Researcher: The target is the Two component regulator three Y domain-containing protein from Listeria.

Its sequence is MKKRTKKKVEKLTELIQSVEVSLKGDFLQTKCQLSIRESKSNYSFAYYVYKTGKTEAIAKSTYTDQDTHKVKLTEGGEYRVKVFVMQNDNQEVKTRTSLPIRKTQIVDI

The starting minibinder is MSLDELERVFEELEEELEKAETREEWLAVKRRYEAIRKREFAEVEKYSPLLRKKRIDVLDAIELYVINFAPVVKKRERERAAQ

The predicted pose of the binder on its target:
């Protein structure tokens, strides 16, 4: 049996065009933008939130159909969001991590 | 374990999950994954920062796949009980 090649000759430069993060109050909001023009219903999205200095993600979602994510942050620090995008038909997964975003102290003591 | 070996482990876990028809069978796969993750994280310090991140990315992808399979198995179990 022939092994599946792990490399593909891709026509799209990147499936995930951007992973944009912002802070609204204590909430870290993420928007994942795909570069494809077809319906988002072909894809599922999962979000892992990392804090600089920690190896494990501090927040983990399962796959859903939402190209947005929101989580309340309880500490100040620097964060990044890794998005997993799965194509529902073949379960291929692509990932991309946001630029860092800094949350100042929640409590001013 | 090499990165190629981690990817082969992912393929093995996928195959096991495709056969799982009960919650107990799914839990067995989940526990096998958790043991692998625990061992890999205990050794992760020996890798460069870039290789460490790549390995964690693979482990996270495996984790999501295993967890996301829970509703699939729950549906299979319900369908068996209805027969």
């Amino acid at each position: 049996m022939k092994k599946r090649t792990k490399k593909k000759v891709e026509k799209l430069t990147e499936l995930i065009q951007s992973v944009e993060v912002s802070l609204k109050g204590d909430f870290l909001q993420t928007k994942c933008q795909l570069s494809i023009r077809e319906s988002k219903s072909n894809y599922s999205f999962a979000y892992y939130v990392y804090k600089t200095g920690k190896t494990e993600a501090i927040a983990k979602s399962t796959y859903t159909d939402q190209d947005t994510h929101k989580v309340k942050l309880t500490e100040g620090g620097e964060y990044r969001v890794k998005v997993f995008v799965m194509q529902n038909d073949n379960q291929e997964v692509k990932t991309r991590t946001s630029l860092p975003i800094r949350k100042t102290q929640i409590v001013d003591i | 374990m090499s990165l190629d070996e981690l990817e082969r482990v992912f393929e093995e876990l996928e195959e096991e999950l495709e056969k799982a028809e009960t919650r107990e069978e799914w839990l067995a796969v989940k526990r096998r994954y958790e043991a692998i993750r625990k061992r890999e994280f205990a050794e992760v310090e020996k890798y460069s920062p870039l290789l460490r991140k790549k390995r964690i990315d693979v482990l996270d992808a495996i984790e999501l796949y295993v967890i996301n399979f829970a509703p699939v198995v729950k549906k299979r179990e319900r369908e068996r009980a209805a027969q």

Modeller: None of these binders has been made or tested, so all structures and binding effects are predictions.

Researcher: What does D4E, in the binder's first helix, do?

Modeller: It leaves the predicted stability of the complex about the same. Neither aspartate nor the longer glutamate keeps in contact with the target, and the charge is unchanged. The starting design remains the incumbent, the best so far.

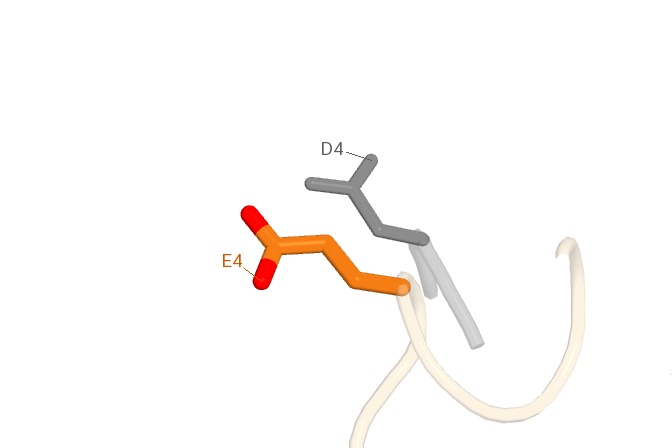
D4E has no target residue near enough to draw; close-ups show old side chains in gray, new ones in orange and target residues in blue. Only one of the repeated predictions is pictured each time, with dashes for its possible hydrogen bonds; the text counts only contacts that most of the models share.

Researcher: And E7W, on the same helix?

Modeller: That is predicted to destabilize the complex. Binder E7 rests against target K6 and forms a salt bridge with it. The design cannot be placed reliably, but a neutral tryptophan cannot supply that charge pairing, which may explain the loss.

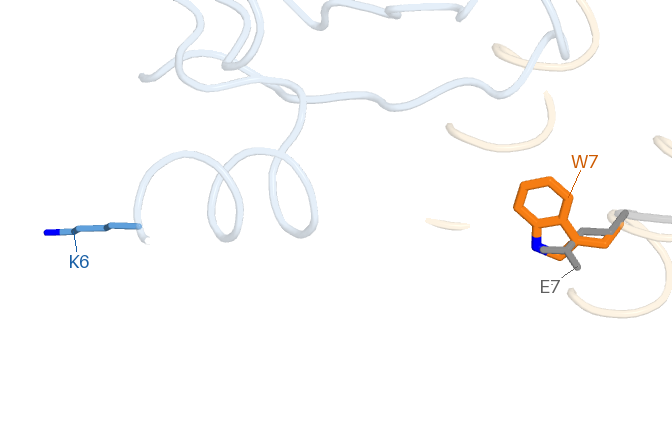
E7W is shown beside target K6.

Researcher: What about E7K with L64R, in the third helix?

Modeller: The pair is also predicted to destabilize the complex, leaving its arrangement uncertain. Lysine puts a positive charge where E7 pairs with target K6. Arginine brings another to where L64 nestles among target A46, Y48, Y63 and F84, a largely aromatic patch. Either could be responsible.

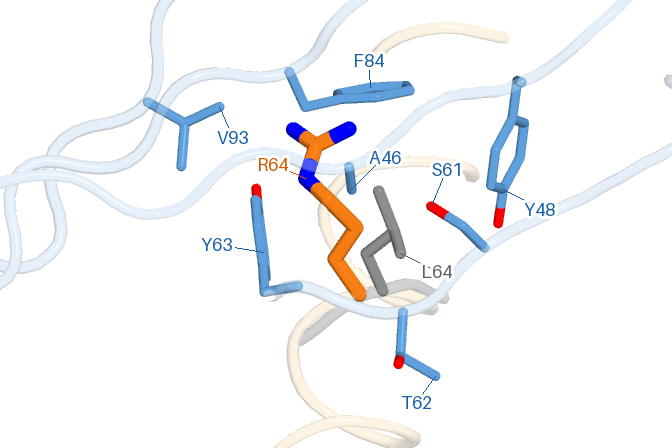
L64R is overlaid on the incumbent's pose, near target A46, Y48, Y63 and F84.

Researcher: Suppose L64W comes with R37G, in the second helix.

Modeller: A less stable complex is predicted, with no dependable pose. Glycine removes the salt bridge from binder R37 to target E56 and tends to loosen helices. Tryptophan is hydrophobic but may be too large for the leucine's place. The two effects cannot be separated.

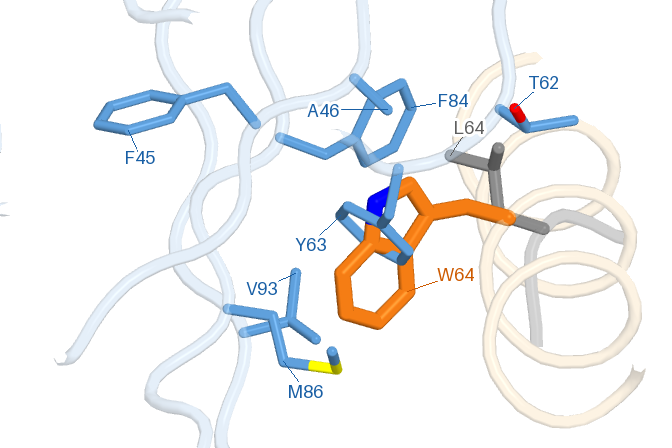
L64W is overlaid on the incumbent's pose, near target A46, Y63, F84 and M86.

Researcher: How do E14K in the first helix and D60H in the third fare?

Modeller: They are predicted to destabilize the complex. Binder E14 has no steady partner, whereas D60 lies against target Y48 and F84, hydrogen-bonds to Y50 and forms a salt bridge with K82. That makes losing the aspartate the likelier cause, although the new contacts are unresolved.

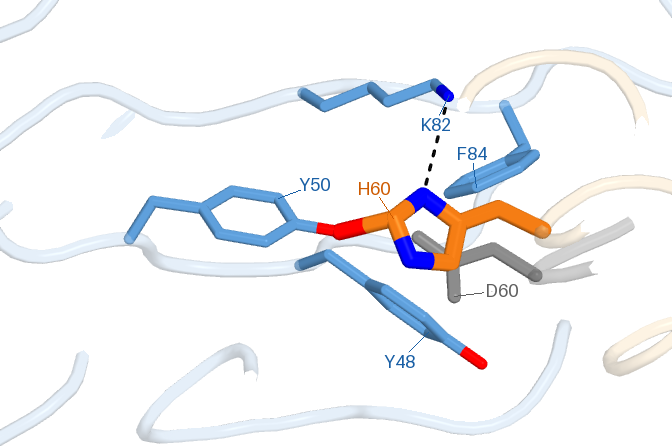
D60H is shown with target Y48, Y50, K82 and F84.

Researcher: What of two histidines in the second helix, R37H and F41H?

Modeller: Predicted stability hardly moves, so the incumbent stays. Binder H37 hydrogen-bonds to target E56 in place of the salt bridge. H41 sits against target T55 and E56 as phenylalanine does, and adds hydrogen bonds to both. Elsewhere, binder Y65 loses its hydrogen bond to target Q91. The gains and losses may cancel.

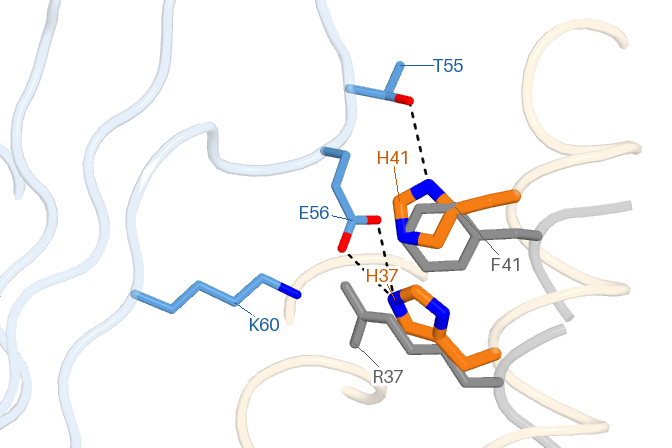
F41H and R37H are shown with target T55, E56 and K60.

Researcher: And D57W with Y65D, both in the third helix?

Modeller: This design is predicted to destabilize the complex. It gives up the acid that pairs with target K82 and the tyrosine that touches and hydrogen-bonds to target Q91. Where the replacements settle is unclear, and either loss could matter.

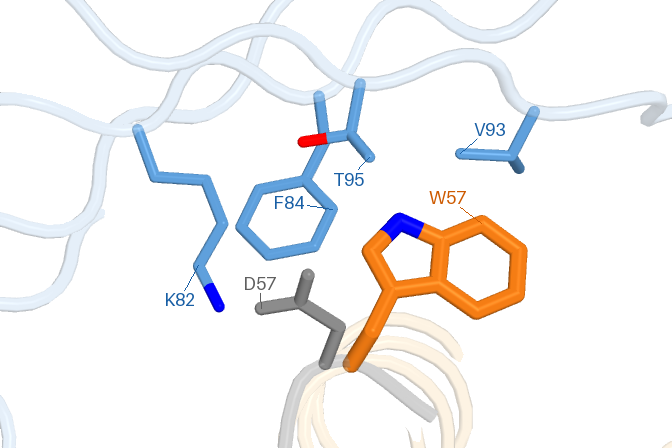
D57W is overlaid on the incumbent's pose, near target K82, F84, V93 and T95.

Researcher: What happens with R37E plus E63G, in the third helix?

Modeller: Destabilization is predicted here too. No pose is trustworthy, but reversing the charge at binder position 37 could repel target E56. Glycine also strips away E63's hydrogen bond to target Y48 and its salt bridge with target K60.

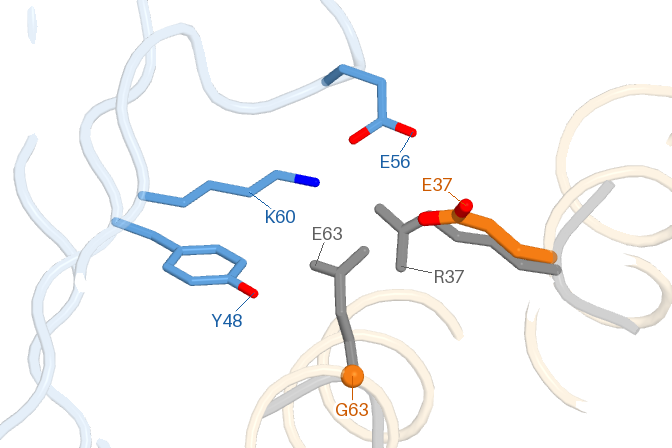
R37E and E63G are overlaid on the incumbent's pose, near target Y48, E56 and K60.

Researcher: How does D60H do alongside D57E?

Modeller: The combination is predicted to destabilize the complex, and its geometry is uncertain. Both binder aspartates pair with target K82. Glutamate preserves the charge, while histidine does not. Both designs containing D60H fall behind, which casts suspicion on it, though neither isolates it.

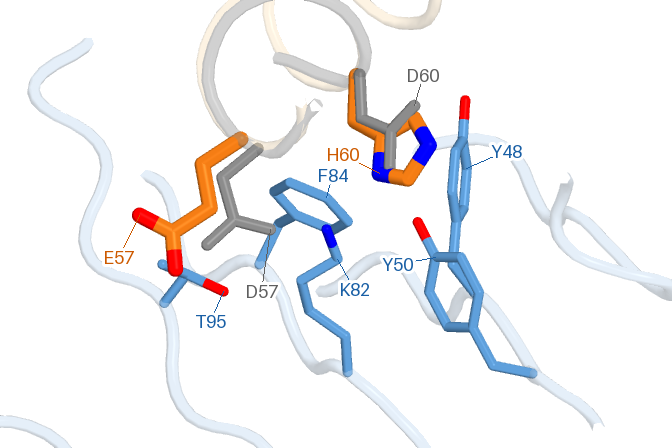
D60H and D57E are overlaid on the incumbent's pose, near target Y48, Y50, K82 and F84.

Researcher: What about R37Y alone?

Modeller: It is predicted to destabilize the complex. Tyrosine removes a positive charge near target K60, but also the salt bridge to target E56. Since histidine is tolerated here alongside F41H, charge may not be the whole story. Perhaps the larger ring cannot engage E56, but there is no reliable pose to confirm that.

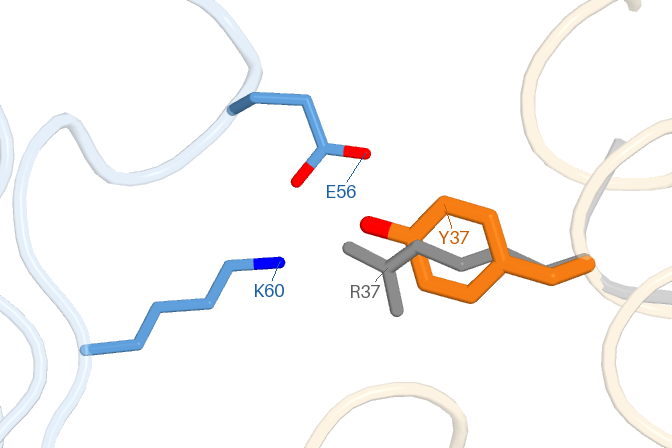
R37Y is overlaid on the incumbent's pose, near target E56 and K60.

Researcher: What comes of E14L, F41M and N68Y, one in each helix?

Modeller: Together they are predicted to stabilize the complex greatly, and this design becomes the incumbent. Where binder N68 touches target Y63, Y68 lies against target M86 and Q91, plausibly burying more surface with its ring. M41 keeps the contacts with target T55 and E56, and L14 has no steady partner.

Nearby, binder I56 now meets target T55. Binder Y65 gains contact with target V93 and moves its hydrogen bond to the backbone of Q91. N68Y is a tempting explanation, but the credit belongs to the set.

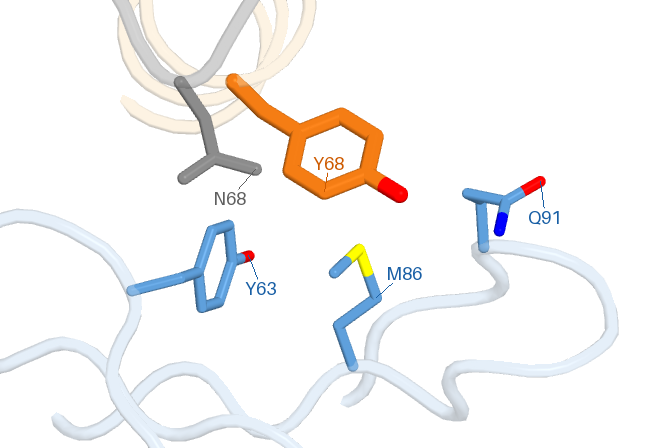
N68Y is shown with target Y63, M86 and Q91.

Researcher: On that background, what do K53S and E63I do in the third helix?

Modeller: They are predicted to destabilize the complex severely. Binder K53 only grazes target T97, so the larger cost probably lies with isoleucine, which cannot reproduce E63's polar bonds to target Y48 and K60. The new side chains cannot be located with confidence.

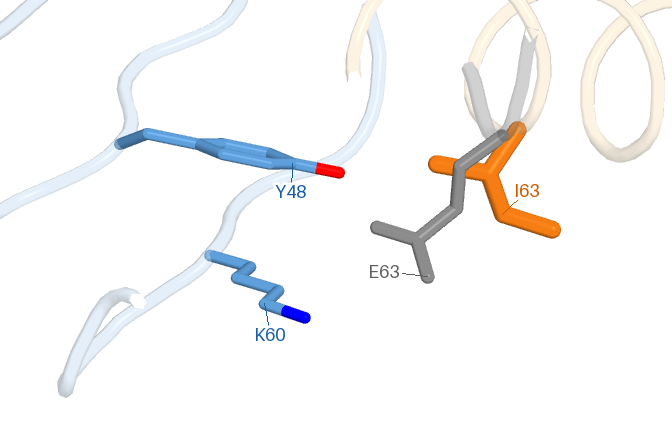
E63I is shown with target Y48 and K60.

Researcher: And R37Q, M41I and L64F together?

Modeller: The prediction is a much less stable complex, without a settled pose. Glutamine lacks the charge to pair with target E56, branched isoleucine may fit differently against target T55, and phenylalanine may crowd the aromatic patch around binder position 64. Their shares are unknown.

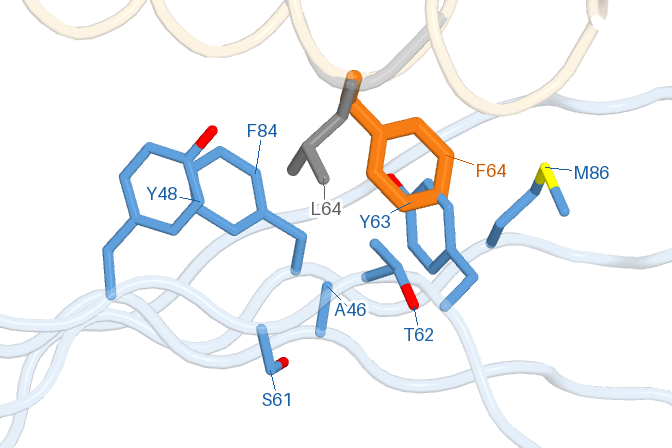
L64F is overlaid on the incumbent's pose, near target A46, Y48, Y63 and F84.

Researcher: What about the neighbouring changes E63P and L64I?

Modeller: Strong destabilization is predicted. Proline removes the acid facing target Y48 and K60 and may distort the binder's third helix. With that beside it and no clear pose, little can be said about isoleucine itself.

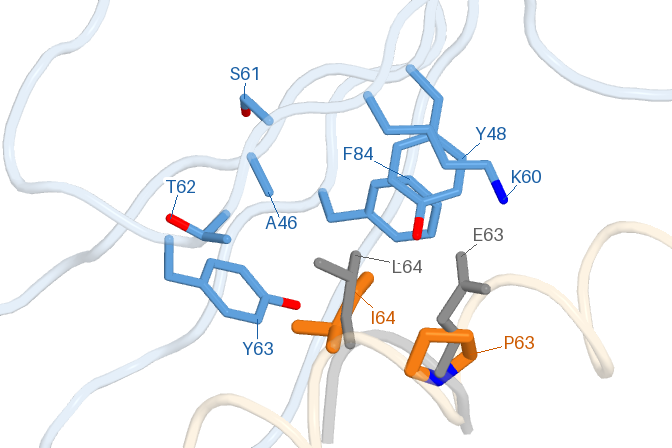
L64I and E63P are overlaid on the incumbent's pose, near target Y48, K60, Y63 and F84.

Researcher: How about E63H with I67V, a turn further along?

Modeller: This pair is predicted to destabilize the complex sharply. Binder H63 merely brushes target Y48, losing both the hydrogen bond and the salt bridge to target K60, while V67 still touches target T62.

Binder D60 also loses target K82 and F84 and ends up near the like-charged E56. At target T55, binder M41 loses contact and binder E45 gains a hydrogen bond. This suggests that E63 helps hold the surrounding interface in register.

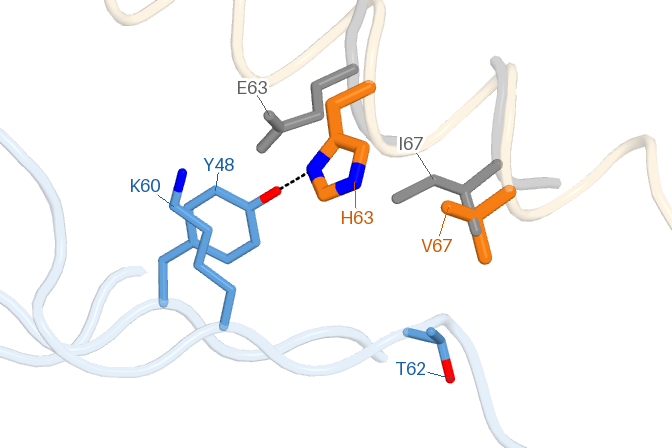
E63H and I67V are shown with target Y48, K60 and T62.

Researcher: What do D57V, A61V and E63K do along that helix?

Modeller: They are predicted to leave the complex far less stable. The arrangement is uncertain, but V57 cannot form a salt bridge with target K82, and K63 could repel target K60. V61 adds bulk where alanine just reaches target F84.

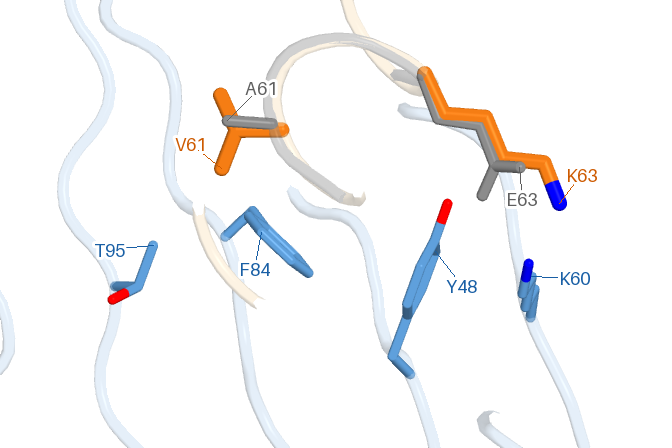
E63K and A61V are overlaid on the incumbent's pose, near target Y48, K60, F84 and T95.

Researcher: And R37K, E63P and Y68R?

Modeller: That design is predicted to destabilize the complex heavily, and it has no convincing pose. Lysine keeps the charge facing target E56. However, proline again removes E63's bonds, and arginine replaces the ring lying against target M86 and Q91, so those two are the likelier causes.

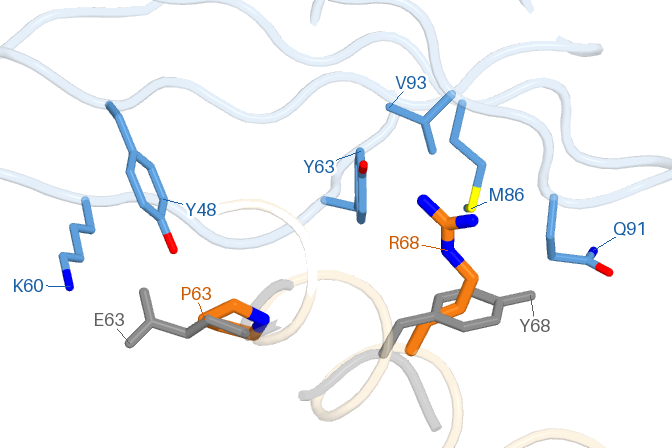
Y68R and E63P are overlaid on the incumbent's pose, near target Y48, K60, M86 and Q91.

Researcher: What about two charge reversals, E18R in the first helix and K53E in the third?

Modeller: They are predicted to stabilize the complex, and both carry into the new incumbent. Binder R18 lightly touches target N90, whereas E18 has no steady contact. Position 53 trades a glancing contact with target T97 for one with target R80. Binder E63 sits less snugly against target K60 but keeps its salt bridge. An acid may suit the area around R80, though such faint contacts do not fully explain the gain.

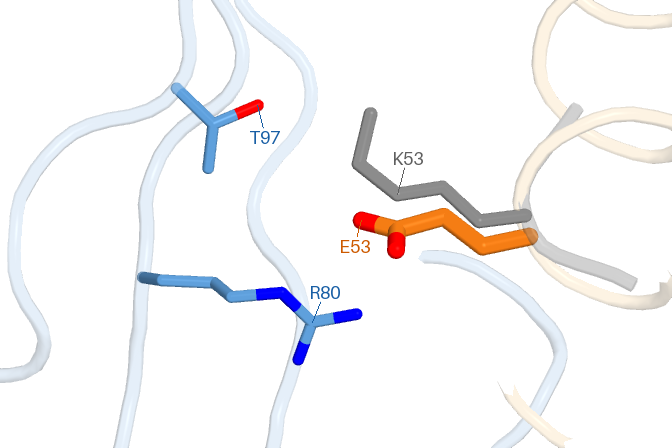
K53E is shown with target R80 and T97.

Researcher: And Y65L by itself?

Modeller: It is predicted to stabilize the complex, making this design the incumbent. Leucine gives up the hydrogen bond to the backbone of target Q91 but rests against both Q91 and V93. Binder L14, D57 and A61 gain packing against target Q91, T95 and F84, respectively. Binder M41 loses contact with target E56, and Y68 loses a hydrogen bond to target Q91. The smaller side chain may let the helices settle closer.

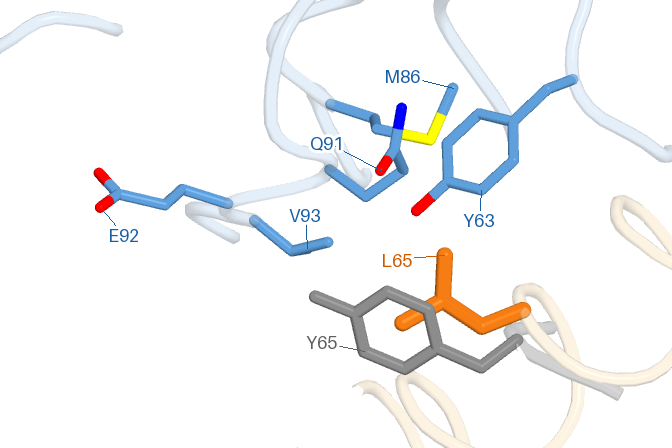
Y65L is shown with target Y63, M86, Q91, E92 and V93.

Researcher: Which design is best overall?

Modeller: The one carrying E14L, E18R, F41M, K53E, Y65L and N68Y. Its complex is predicted to be far more stable than the starting one, and its interface is modelled with confidence.

Its sequence is MSLDELERVFEELLEELRKAETREEWLAVKRRYEAIRKREMAEVEKYSPLLREKRIDVLDAIELLVIYFAPVVKKRERERAAQ

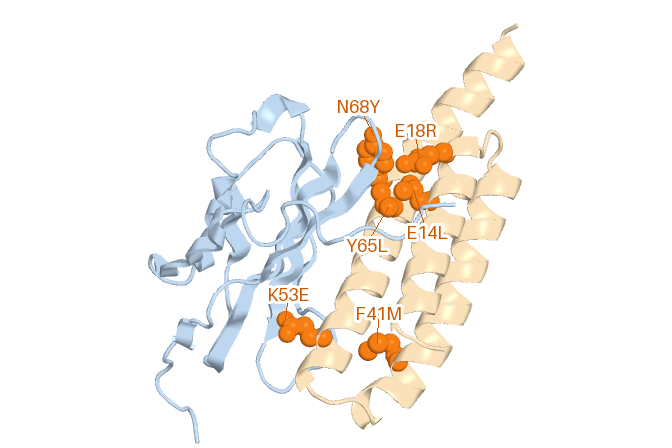
The final complex shows the target in pale blue, the binder in pale orange and side chains that differ from the start as orange spheres.

Researcher: So what does this target want from a binder?

Modeller: The predictions favor a third helix that combines acids with hydrophobic side chains against the target's strands. Binder D57 and D60 pair with target K82, and E63 with target K60, while D60 and E63 hydrogen-bond to target Y50 and Y48, respectively. Leucine at binder position 64 occupies the aromatic patch, leucine is preferred to tyrosine at 65, and tyrosine at 68 covers target M86 and Q91.

The other helices add support. The predictions favor keeping binder E7, which pairs with target K6 in the starting design, and R37 opposite target E56. In the best design, binder M41 and E45 also meet target T55, L14 touches target Q91, and R18 hydrogen-bonds to the backbone of target N90.

They argue against tryptophan at binder position 7, tyrosine at 37, and replacing D57, D60, E63 or L64. Every design that alters one of those four is predicted to destabilize the complex, although each carries several changes, so the individual costs remain inferences.